A helical minibinder against ribosomal protein eL18

The starting design is a 76-residue minibinder that lays its first two helices against large ribosomal subunit protein eL18, from an unclassified Candidatus Bathyarchaeota. All structures and outcomes here are computed, and no experiment supports them.

Target sequence: MRSKTTNPELIDVLKTLIRTANEEDAAIWDALADKLRKSKHTRVSVNISRINRCSTEDETVVVPGKVLGSGVLTHPVNVAALAFSRQAREKVVVAGGKCLTIQALIDANPEGSGIKIVG

Starting design: HHHEHEEEILDLVKELIIKYKDQFQSEEEIDDVSVELFDRFMDAVEKNNGKLDEELIDKQKDKNEDFIKEKLKELQ

This is the structural model for those sequences.
């Protein structure tokens, strides 16, 4: 299994979250870092169905773990996570949203405005 | 929620992980061990009255390295 070139190491993600939270005075990145630490071994998984229930059209959500493909997504949602199953990635794109890394989310929106944590 | 030592501790954990990185079989294993080492360091600092001094760093780095070696034996 080789995923190093497509997924940043969790330790690098944690460092970026902590630094950005301090630089931007943005509590959401501290909250996300805490969830990533407390989710034992990064095993939090969130299905598409939960994202569908917890979001509305064109929202941006971040999952402190992996997104799995069970369920239906009936509106466009931009989703950031540590990882996506192939089915989950396809469903997000088909619904009109984007799949993002957590790093890409931070780069695009360092203040964390309008972002909701699911999971 | 600004912890004084979190970034420095993450750097210390990363140094140790890099030393053993090629011996793990998946990024998930690396991530799991990284979080555990970070938590162990944070706990040690808390027990040291929030102080991250050289003596604690040396002691905890040794303990963390022993943990990694034990974990790698389990993966055989």
């Amino acid at each position: 299994m080789r995923s190093k070139t497509t997924n940043p190491e969790l330790i690098d993600v944690l460092k970026t979250l902590i630094r950005t939270a301090n630089e931007e005075d943005a509590a959401i990145w501290d909250a996300l870092a805490d969830k990533l630490r407390k989710s034992k071994h990064t095993r939090v998984s969130v299905n598409i169905s939960r994202i569908n229930r917890c979001s509305t059209e064109d929202e941006t959500v971040v999952v402190p773990g992996k997104v799995l493909g069970s369920g239906v997504l009936t509106h466009p949602v931009n989703v950031a996570a540590l990882a996506f199953s192939r089915q989950a990635r396809e469903k997000v794109v088909v619904a009109g949203g984007k799949c993002l890394t957590i790093q890409a989310l931070i780069d695009a929106n360092p203040e964390g405005s309008g972002i909701k944590i699911v999971g | 929620h600004h912890h004084e030592h979190e970034e420095e501790i993450l750097d210390l954990v990363k140094e140790l992980i890099i030393k053993y990185k090629d011996q793990f079989q998946s990024e998930e294993e690396i991530d799991d061990v990284s979080v555990e080492l970070f938590d162990r360091f944070m706990d040690a600092v808390e027990k040291n009255n929030g102080k991250l001094d050289e003596e604690l760093i040396d002691k905890q780095k040794d303990k963390n390295e022993d943990f990694i070696k034990e974990k790698l034996k389990e993966l055989q």

On binder helix 1, Leu10 and Val13 meet target Ile11, while Asp11, Lys14 and Lys21 form salt bridges with target Lys15, Asp12 and Glu9, respectively. On helix 2, Asp31 hydrogen-bonds to the backbone of target Leu10, and Val35, Phe38 and Asp39 gather around target Arg37. Every change is made in the binder, and each trial starts from the incumbent, the best design so far.

1. Problem: Binder Leu10 rests against target Ile11, Leu14 and Lys15, and Phe38 against target Arg37. How does p.Leu10Met/p.Phe38Pro fare? Solution: It comes out far behind in the prediction, with no reliable placement on the target. Proline lacks the backbone amide hydrogen that a helix uses, so it probably disrupts helix 2. Methionine's effect cannot be separated.

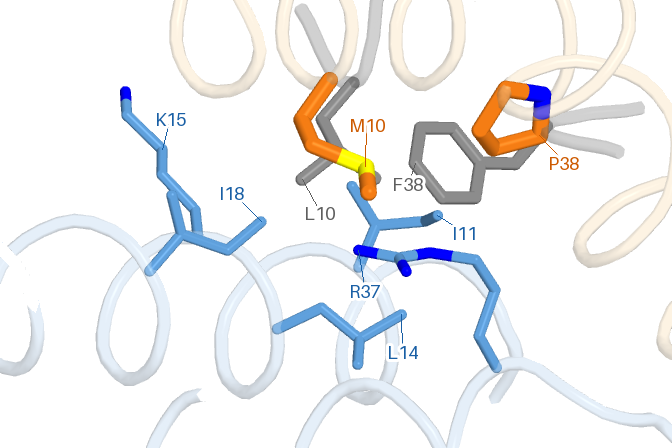
Changes p.Leu10Met/p.Phe38Pro near target Ile11, Leu14 and Arg37, with old side chains gray, new ones orange and target residues blue. These views use one predicted model apiece and draw its polar contacts as dashes; only those that persist from model to model count as bonds in the text.

2. Problem: Binder Glu7 lies against target Ile18 and Arg19, loop residue Gln25 has no lasting contact, and Phe38 meets target Arg37. What follows from p.Glu7Phe/p.Gln25Tyr/p.Phe38Pro? Solution: The prediction puts it far behind and leaves its docking uncertain. The helical proline is again the likeliest cause, though the new aromatic rings may contribute.

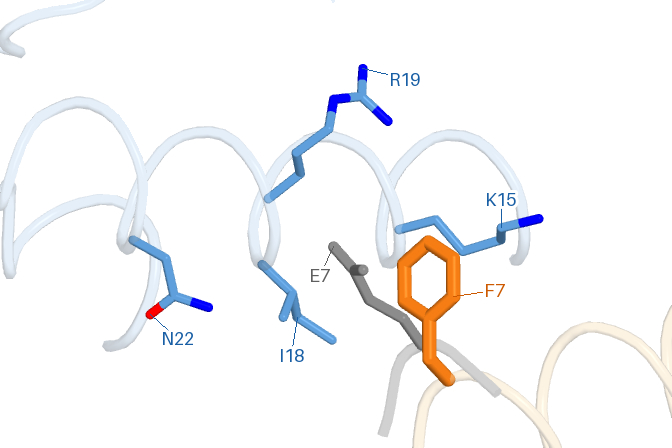
Change p.Glu7Phe near target Ile18 and Arg19.

3. Problem: Binder Asp11 and Lys21 pair with target Lys15 and Glu9, and Asp31 holds the backbone of target Leu10. What does p.Asp11Ala/p.Lys21Arg/p.Asp31Pro do? Solution: This variant falls far behind, without a dependable predicted complex. Alanine cannot form a salt bridge, and proline cannot replace aspartate's hydrogen bond and may distort helix 2. Either could matter.

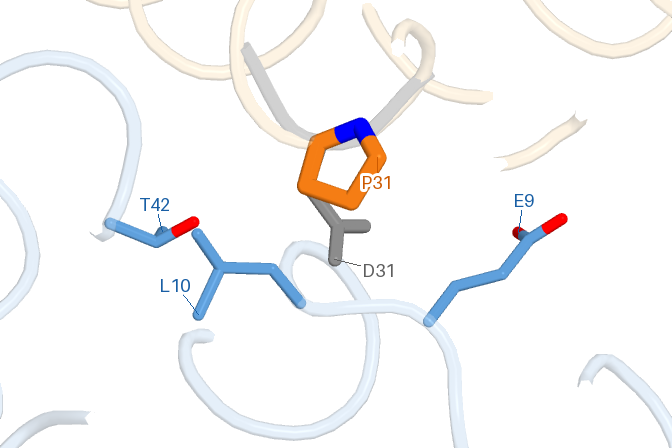
Change p.Asp31Pro, overlaid on the earlier design's pose, near target Glu9 and Leu10.

4. Problem: Binder Lys21 touches target Lys4 and pairs with target Glu9, while Phe38 leans on target Arg37. Where does p.Lys21Asp/p.Phe38Tyr land? Solution: It lands behind in the prediction, so the starting design stays. No trustworthy arrangement emerges. Aspartate may repel target Glu9, or tyrosine's hydroxyl may fit poorly.

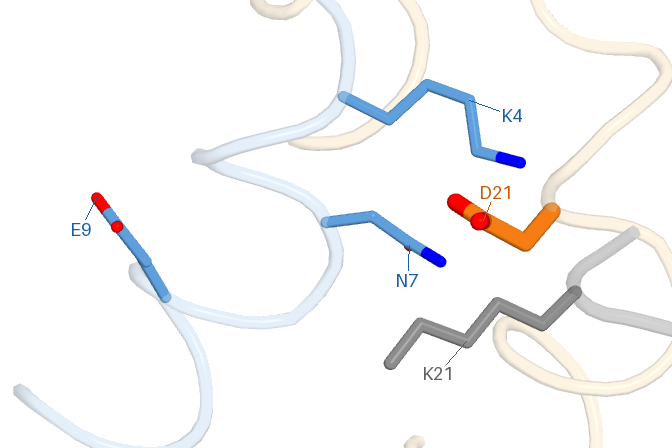
Change p.Lys21Asp beside target Lys4, Asn7 and Glu9.

5. Problem: Binder Asp39 forms a salt bridge with target Arg37, and Leu56, on helix 3, makes no regular contact. What comes of p.Asp39Glu/p.Leu56Phe? Solution: The pair comes out ahead in the prediction and is carried forward. Glu39 keeps the bridge, and Phe56 stays off the interface. Binder Glu7 gains a hydrogen bond to the backbone of target Arg19, and Glu28 pairs with target Lys40. Glutamate's longer reach may suit the arginine, but neither change is tested alone.

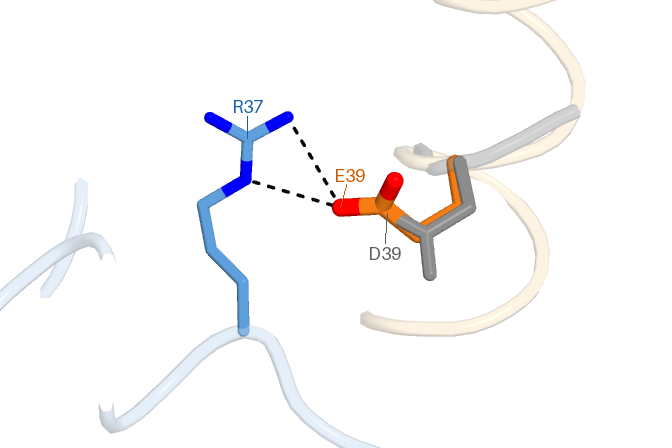
Change p.Asp39Glu beside target Arg37.

6. Problem: On binder helix 2, Ile30 grazes target Glu9, and Val35 meets target Leu10 and Arg37. How does p.Ile30Leu/p.Val35Ile compare? Solution: Ahead in the prediction, it becomes the incumbent. Leu30 settles against target Glu9 and Ile35 additionally reaches target Leu14, although Glu28 loses target Lys40. Fuller hydrophobic packing plausibly outweighs that loss.

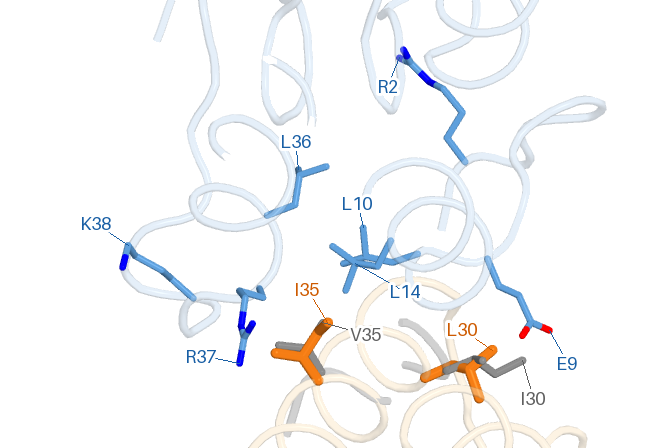
Changes p.Ile30Leu/p.Val35Ile among target Glu9, Leu10, Leu14 and Arg37.

7. Problem: Binder Glu7 hydrogen-bonds to target Arg19, Lys21 pairs with target Glu9, and Phe38 lies against target Arg37. What happens with p.Glu7Arg/p.Lys21Tyr/p.Phe38Met? Solution: The design drops far behind in the prediction and cannot be placed with confidence. Arg7 may be repelled by target Lys15 and Arg19, and methionine lacks the flat ring that suits an arginine neighbour.

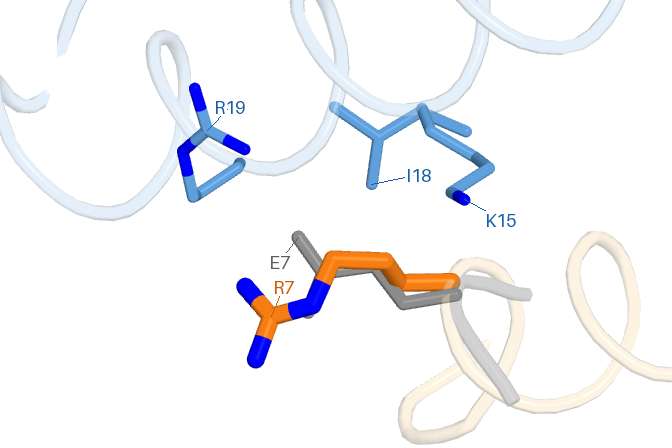
Change p.Glu7Arg near target Lys15, Ile18 and Arg19.

8. Problem: Early in binder helix 2, Glu27 brushes target Lys4 and Asn7, and Leu30 contacts target Glu9. What is the effect of p.Glu27Gln/p.Leu30Pro? Solution: It finishes far behind, with no convincing predicted binding mode. Proline probably both removes leucine's packing and disturbs the helix.

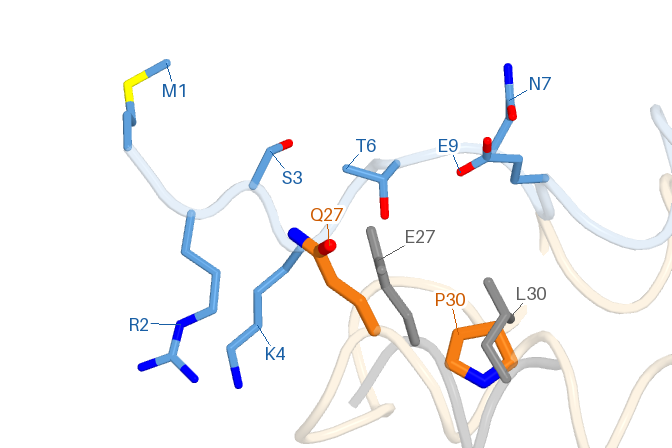
Changes p.Glu27Gln/p.Leu30Pro near target Lys4, Asn7 and Glu9.

9. Problem: Binder His3 has no stable target partner, while Glu7 touches target Arg19 and bonds to its backbone. How does p.His3Ala/p.Glu7Asp do? Solution: The prediction leaves it far behind. Ala3 skims target Ile18 and Asn22, and Asp7 forms salt bridges with target Lys15 and Arg19. Those bridges may not repay the loss of the longer glutamate's packing and backbone hydrogen bond.

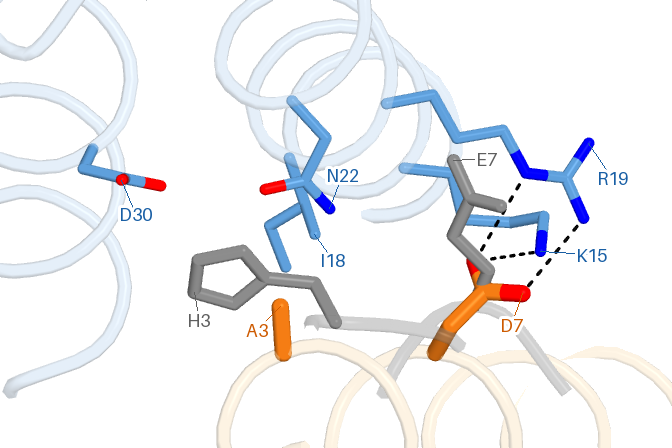
Changes p.His3Ala/p.Glu7Asp near target Lys15, Ile18, Arg19 and Asn22.

10. Problem: Binder Val13 sits against target Ile11, and Glu39 pairs with target Arg37. Where does p.Val13Ile/p.Glu39Asp finish? Solution: These conservative changes come out far behind in the prediction. Ile13 only grazes target Ile11. Asp39 keeps its bridge, but binder Glu6 loses its own to the same arginine. A bulkier residue at 13 or a shorter acid at 39 may upset the fit.

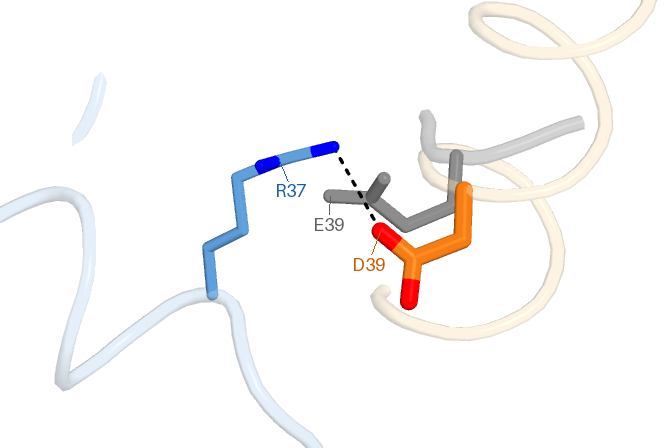
Change p.Glu39Asp beside target Arg37.

11. Problem: Binder Leu30 rests on target Glu9, and Glu39 bridges to target Arg37. What does p.Leu30Ile/p.Glu39Asp, restoring two starting residues, produce? Solution: The result is far behind in the prediction. Ile30 contacts target Pro8 instead, Asp39 retains the bridge, and binder Glu27 now lies near the like-charged target Glu9. Asp39 is shared with the previous trial, casting suspicion on the shorter acid without isolating it.

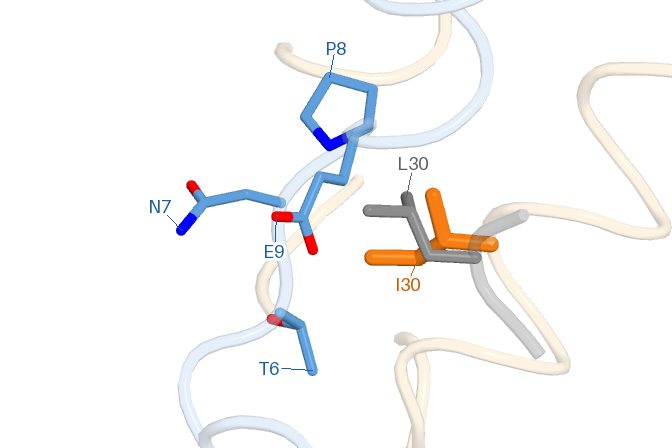
Change p.Leu30Ile near target Pro8 and Glu9.

12. Problem: Along binder helix 1, Glu6 touches target Ile18 and pairs with target Arg37, the binder's own Ile18 has no steady partner, and Lys21 pairs with target Glu9. How does p.Glu6Lys/p.Ile18Leu/p.Lys21Val fare? Solution: It moves ahead in the prediction, and all three changes are kept. Lys6 still touches target Ile18, despite the nearby positive Arg37. The binder shifts: Val21 meets target Thr6, Leu18 brushes target Thr6 and Pro8, Lys14 and Ile17 settle on that proline, and Leu30 moves from target Glu9 to Asn7. Closer packing along this target loop seems to outweigh the lost salt bridges.

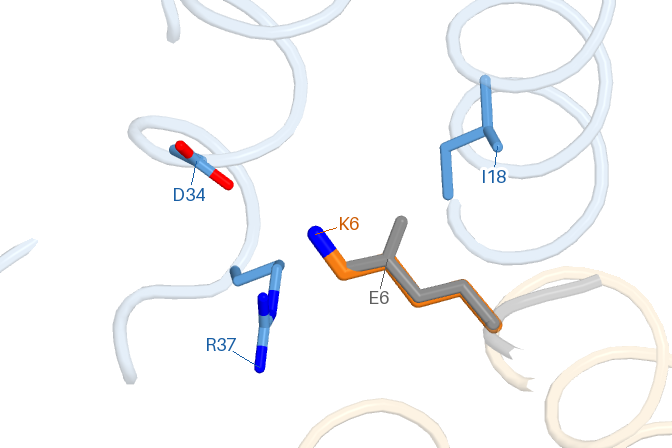
Change p.Glu6Lys near target Ile18, Asp34 and Arg37.

13. Problem: Binder Val21 contacts target Thr6, loop residue Ser26 skims target Thr5, and Glu36 is off the interface. What follows from p.Val21Ile/p.Ser26Thr/p.Glu36Lys? Solution: In the prediction it trails far behind. Ile21 meets target Thr5 instead, while Thr26 and Lys36 make no lasting contact. Binder Asp31 gives up its bond to target Leu10 and replaces Asp32 as the partner of target Arg43. The larger residue at 21 may displace the binder, though the cause is not isolated.

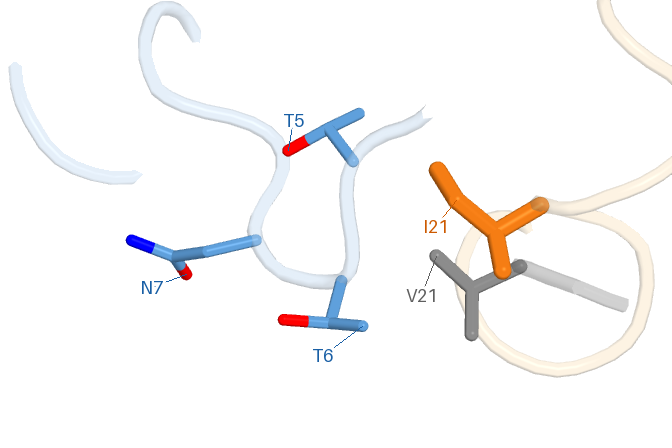
Change p.Val21Ile beside target Thr5, Thr6 and Asn7.

14. Problem: In the incumbent, Leu18 lightly touches target Thr6 and Pro8, and Glu28 again pairs with target Lys40. What does p.Leu18Ile/p.Glu28Ala do? Solution: It comes out far behind in the prediction. Neither new residue holds the target, Leu30 loses target Asn7, and Asp31 loses its bond to target Leu10. The removed contacts may help seat their neighbours.

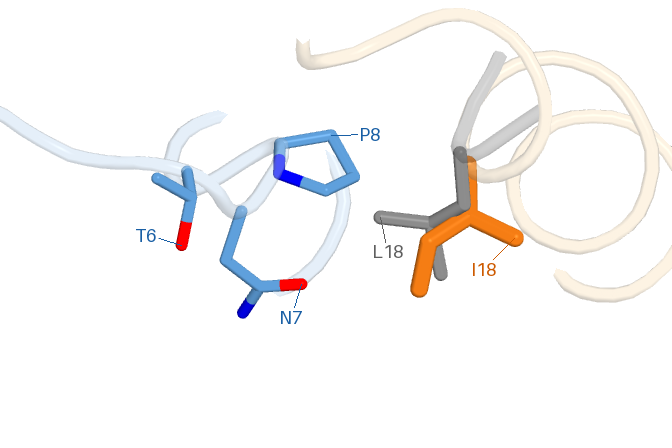
Change p.Leu18Ile near target Thr6, Asn7 and Pro8.

15. Problem: Binder Gln25 grazes target Arg2, and Asp31 hydrogen-bonds to the backbone of target Glu9 and Leu10. How does p.Gln25His/p.Asp31Ala compare? Solution: The incumbent stays far ahead in the prediction. His25 has no regular contact, and Ala31 touches target Leu10 without hydrogen bonding. Binder Val21 gains target Thr5, while Leu30 loses target Asn7. Aspartate probably caps the exposed amides at the start of the target helix, which alanine cannot do.

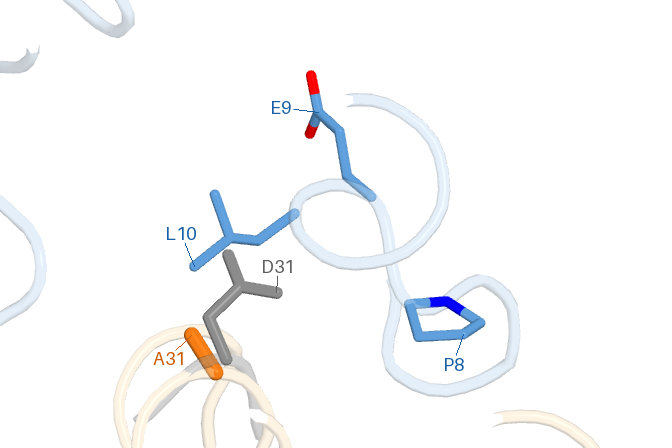
Change p.Asp31Ala beside target Pro8, Glu9 and Leu10.

16. Problem: Binder Ser26 brushes target Thr5, and Leu37, on helix 2, has no persistent target contact. What comes of p.Ser26Thr/p.Leu37Val? Solution: The prediction places it ahead, making it the incumbent. Thr26 still only brushes target Thr5, Val37 stays off the interface, and Glu7 loses its hydrogen bond to target Arg19. The contacts do not explain the gain.

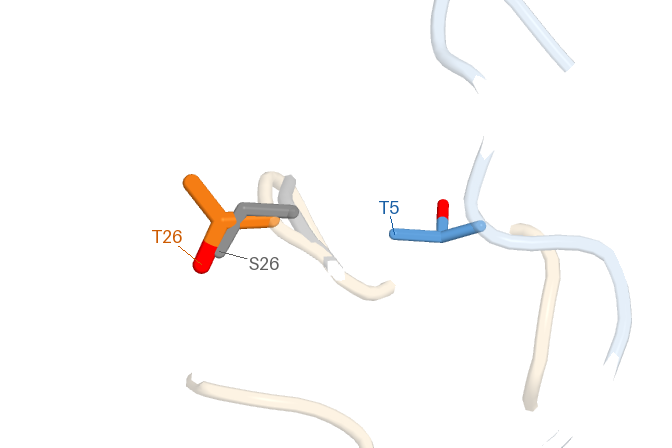
Change p.Ser26Thr beside target Thr5.

17. Problem: Binder Asp32 and Glu39, on helix 2, form salt bridges with target Arg43 and Arg37, respectively. Where does p.Asp32Ser/p.Glu39Gln land? Solution: It falls far behind in the prediction. Ser32 just reaches target Lys40, and Gln39 hydrogen-bonds to target Arg37. Binder Glu7 regains its bond to target Arg19, but Asp31 loses that to target Glu9. Neutral side chains likely complement these arginines less well than acids.

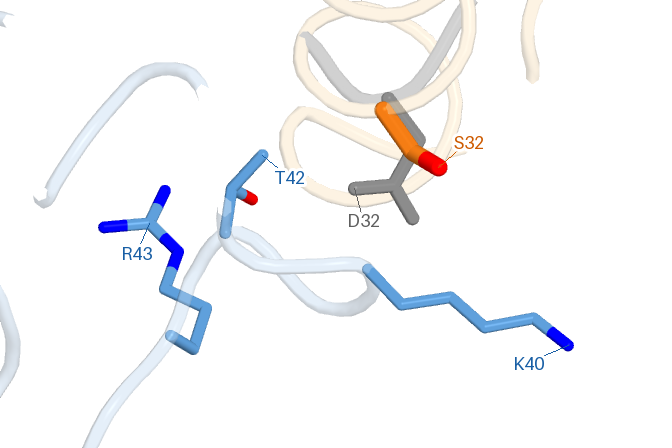
Change p.Asp32Ser near target Lys40, Thr42 and Arg43.

The best design is that of trial 16, far ahead of the start in the prediction and with a confidently modelled interface. It carries p.Glu6Lys/p.Ile18Leu/p.Lys21Val/p.Ser26Thr/p.Ile30Leu/p.Val35Ile/p.Leu37Val/p.Asp39Glu/p.Leu56Phe.

Final design: HHHEHKEEILDLVKELILKYVDQFQTEEELDDVSIEVFERFMDAVEKNNGKLDEEFIDKQKDKNEDFIKEKLKELQ

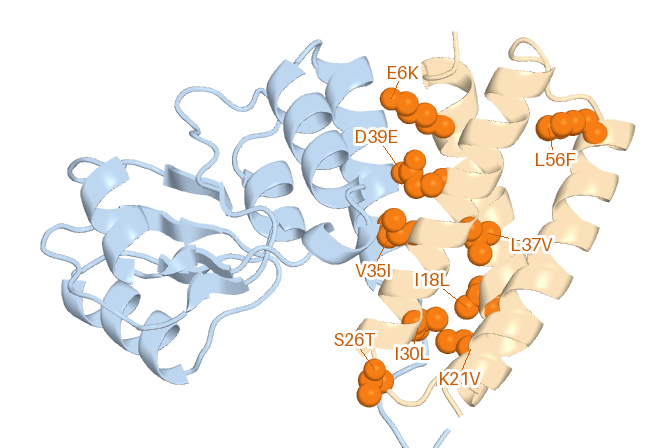
The final complex, with the target pale blue, the binder pale orange and side chains that differ from the start as orange spheres.

The predictions favor a hydrophobic core, with binder Leu10, Val13 and Ile35 covering target Leu10, Ile11 and Leu14, and aliphatic Ile17, Val21 and Leu30 lining the target loop from Thr6 to Pro8. Around it they favor Asp31 at the start of the target helix, Asp32 opposite target Arg43, Glu39 and aromatic Phe38 at target Arg37, and Glu7 beside target Arg19. Binder Asp11 and Lys14 retain their salt bridges to target Lys15 and Asp12. The predictions disfavor proline in helix 2, shorter acids at 7 or 39, neutral residues at 31, 32 or 39, and isoleucine in place of valine at 13 or 21. Because every trial combines changes, each of these preferences remains an inference.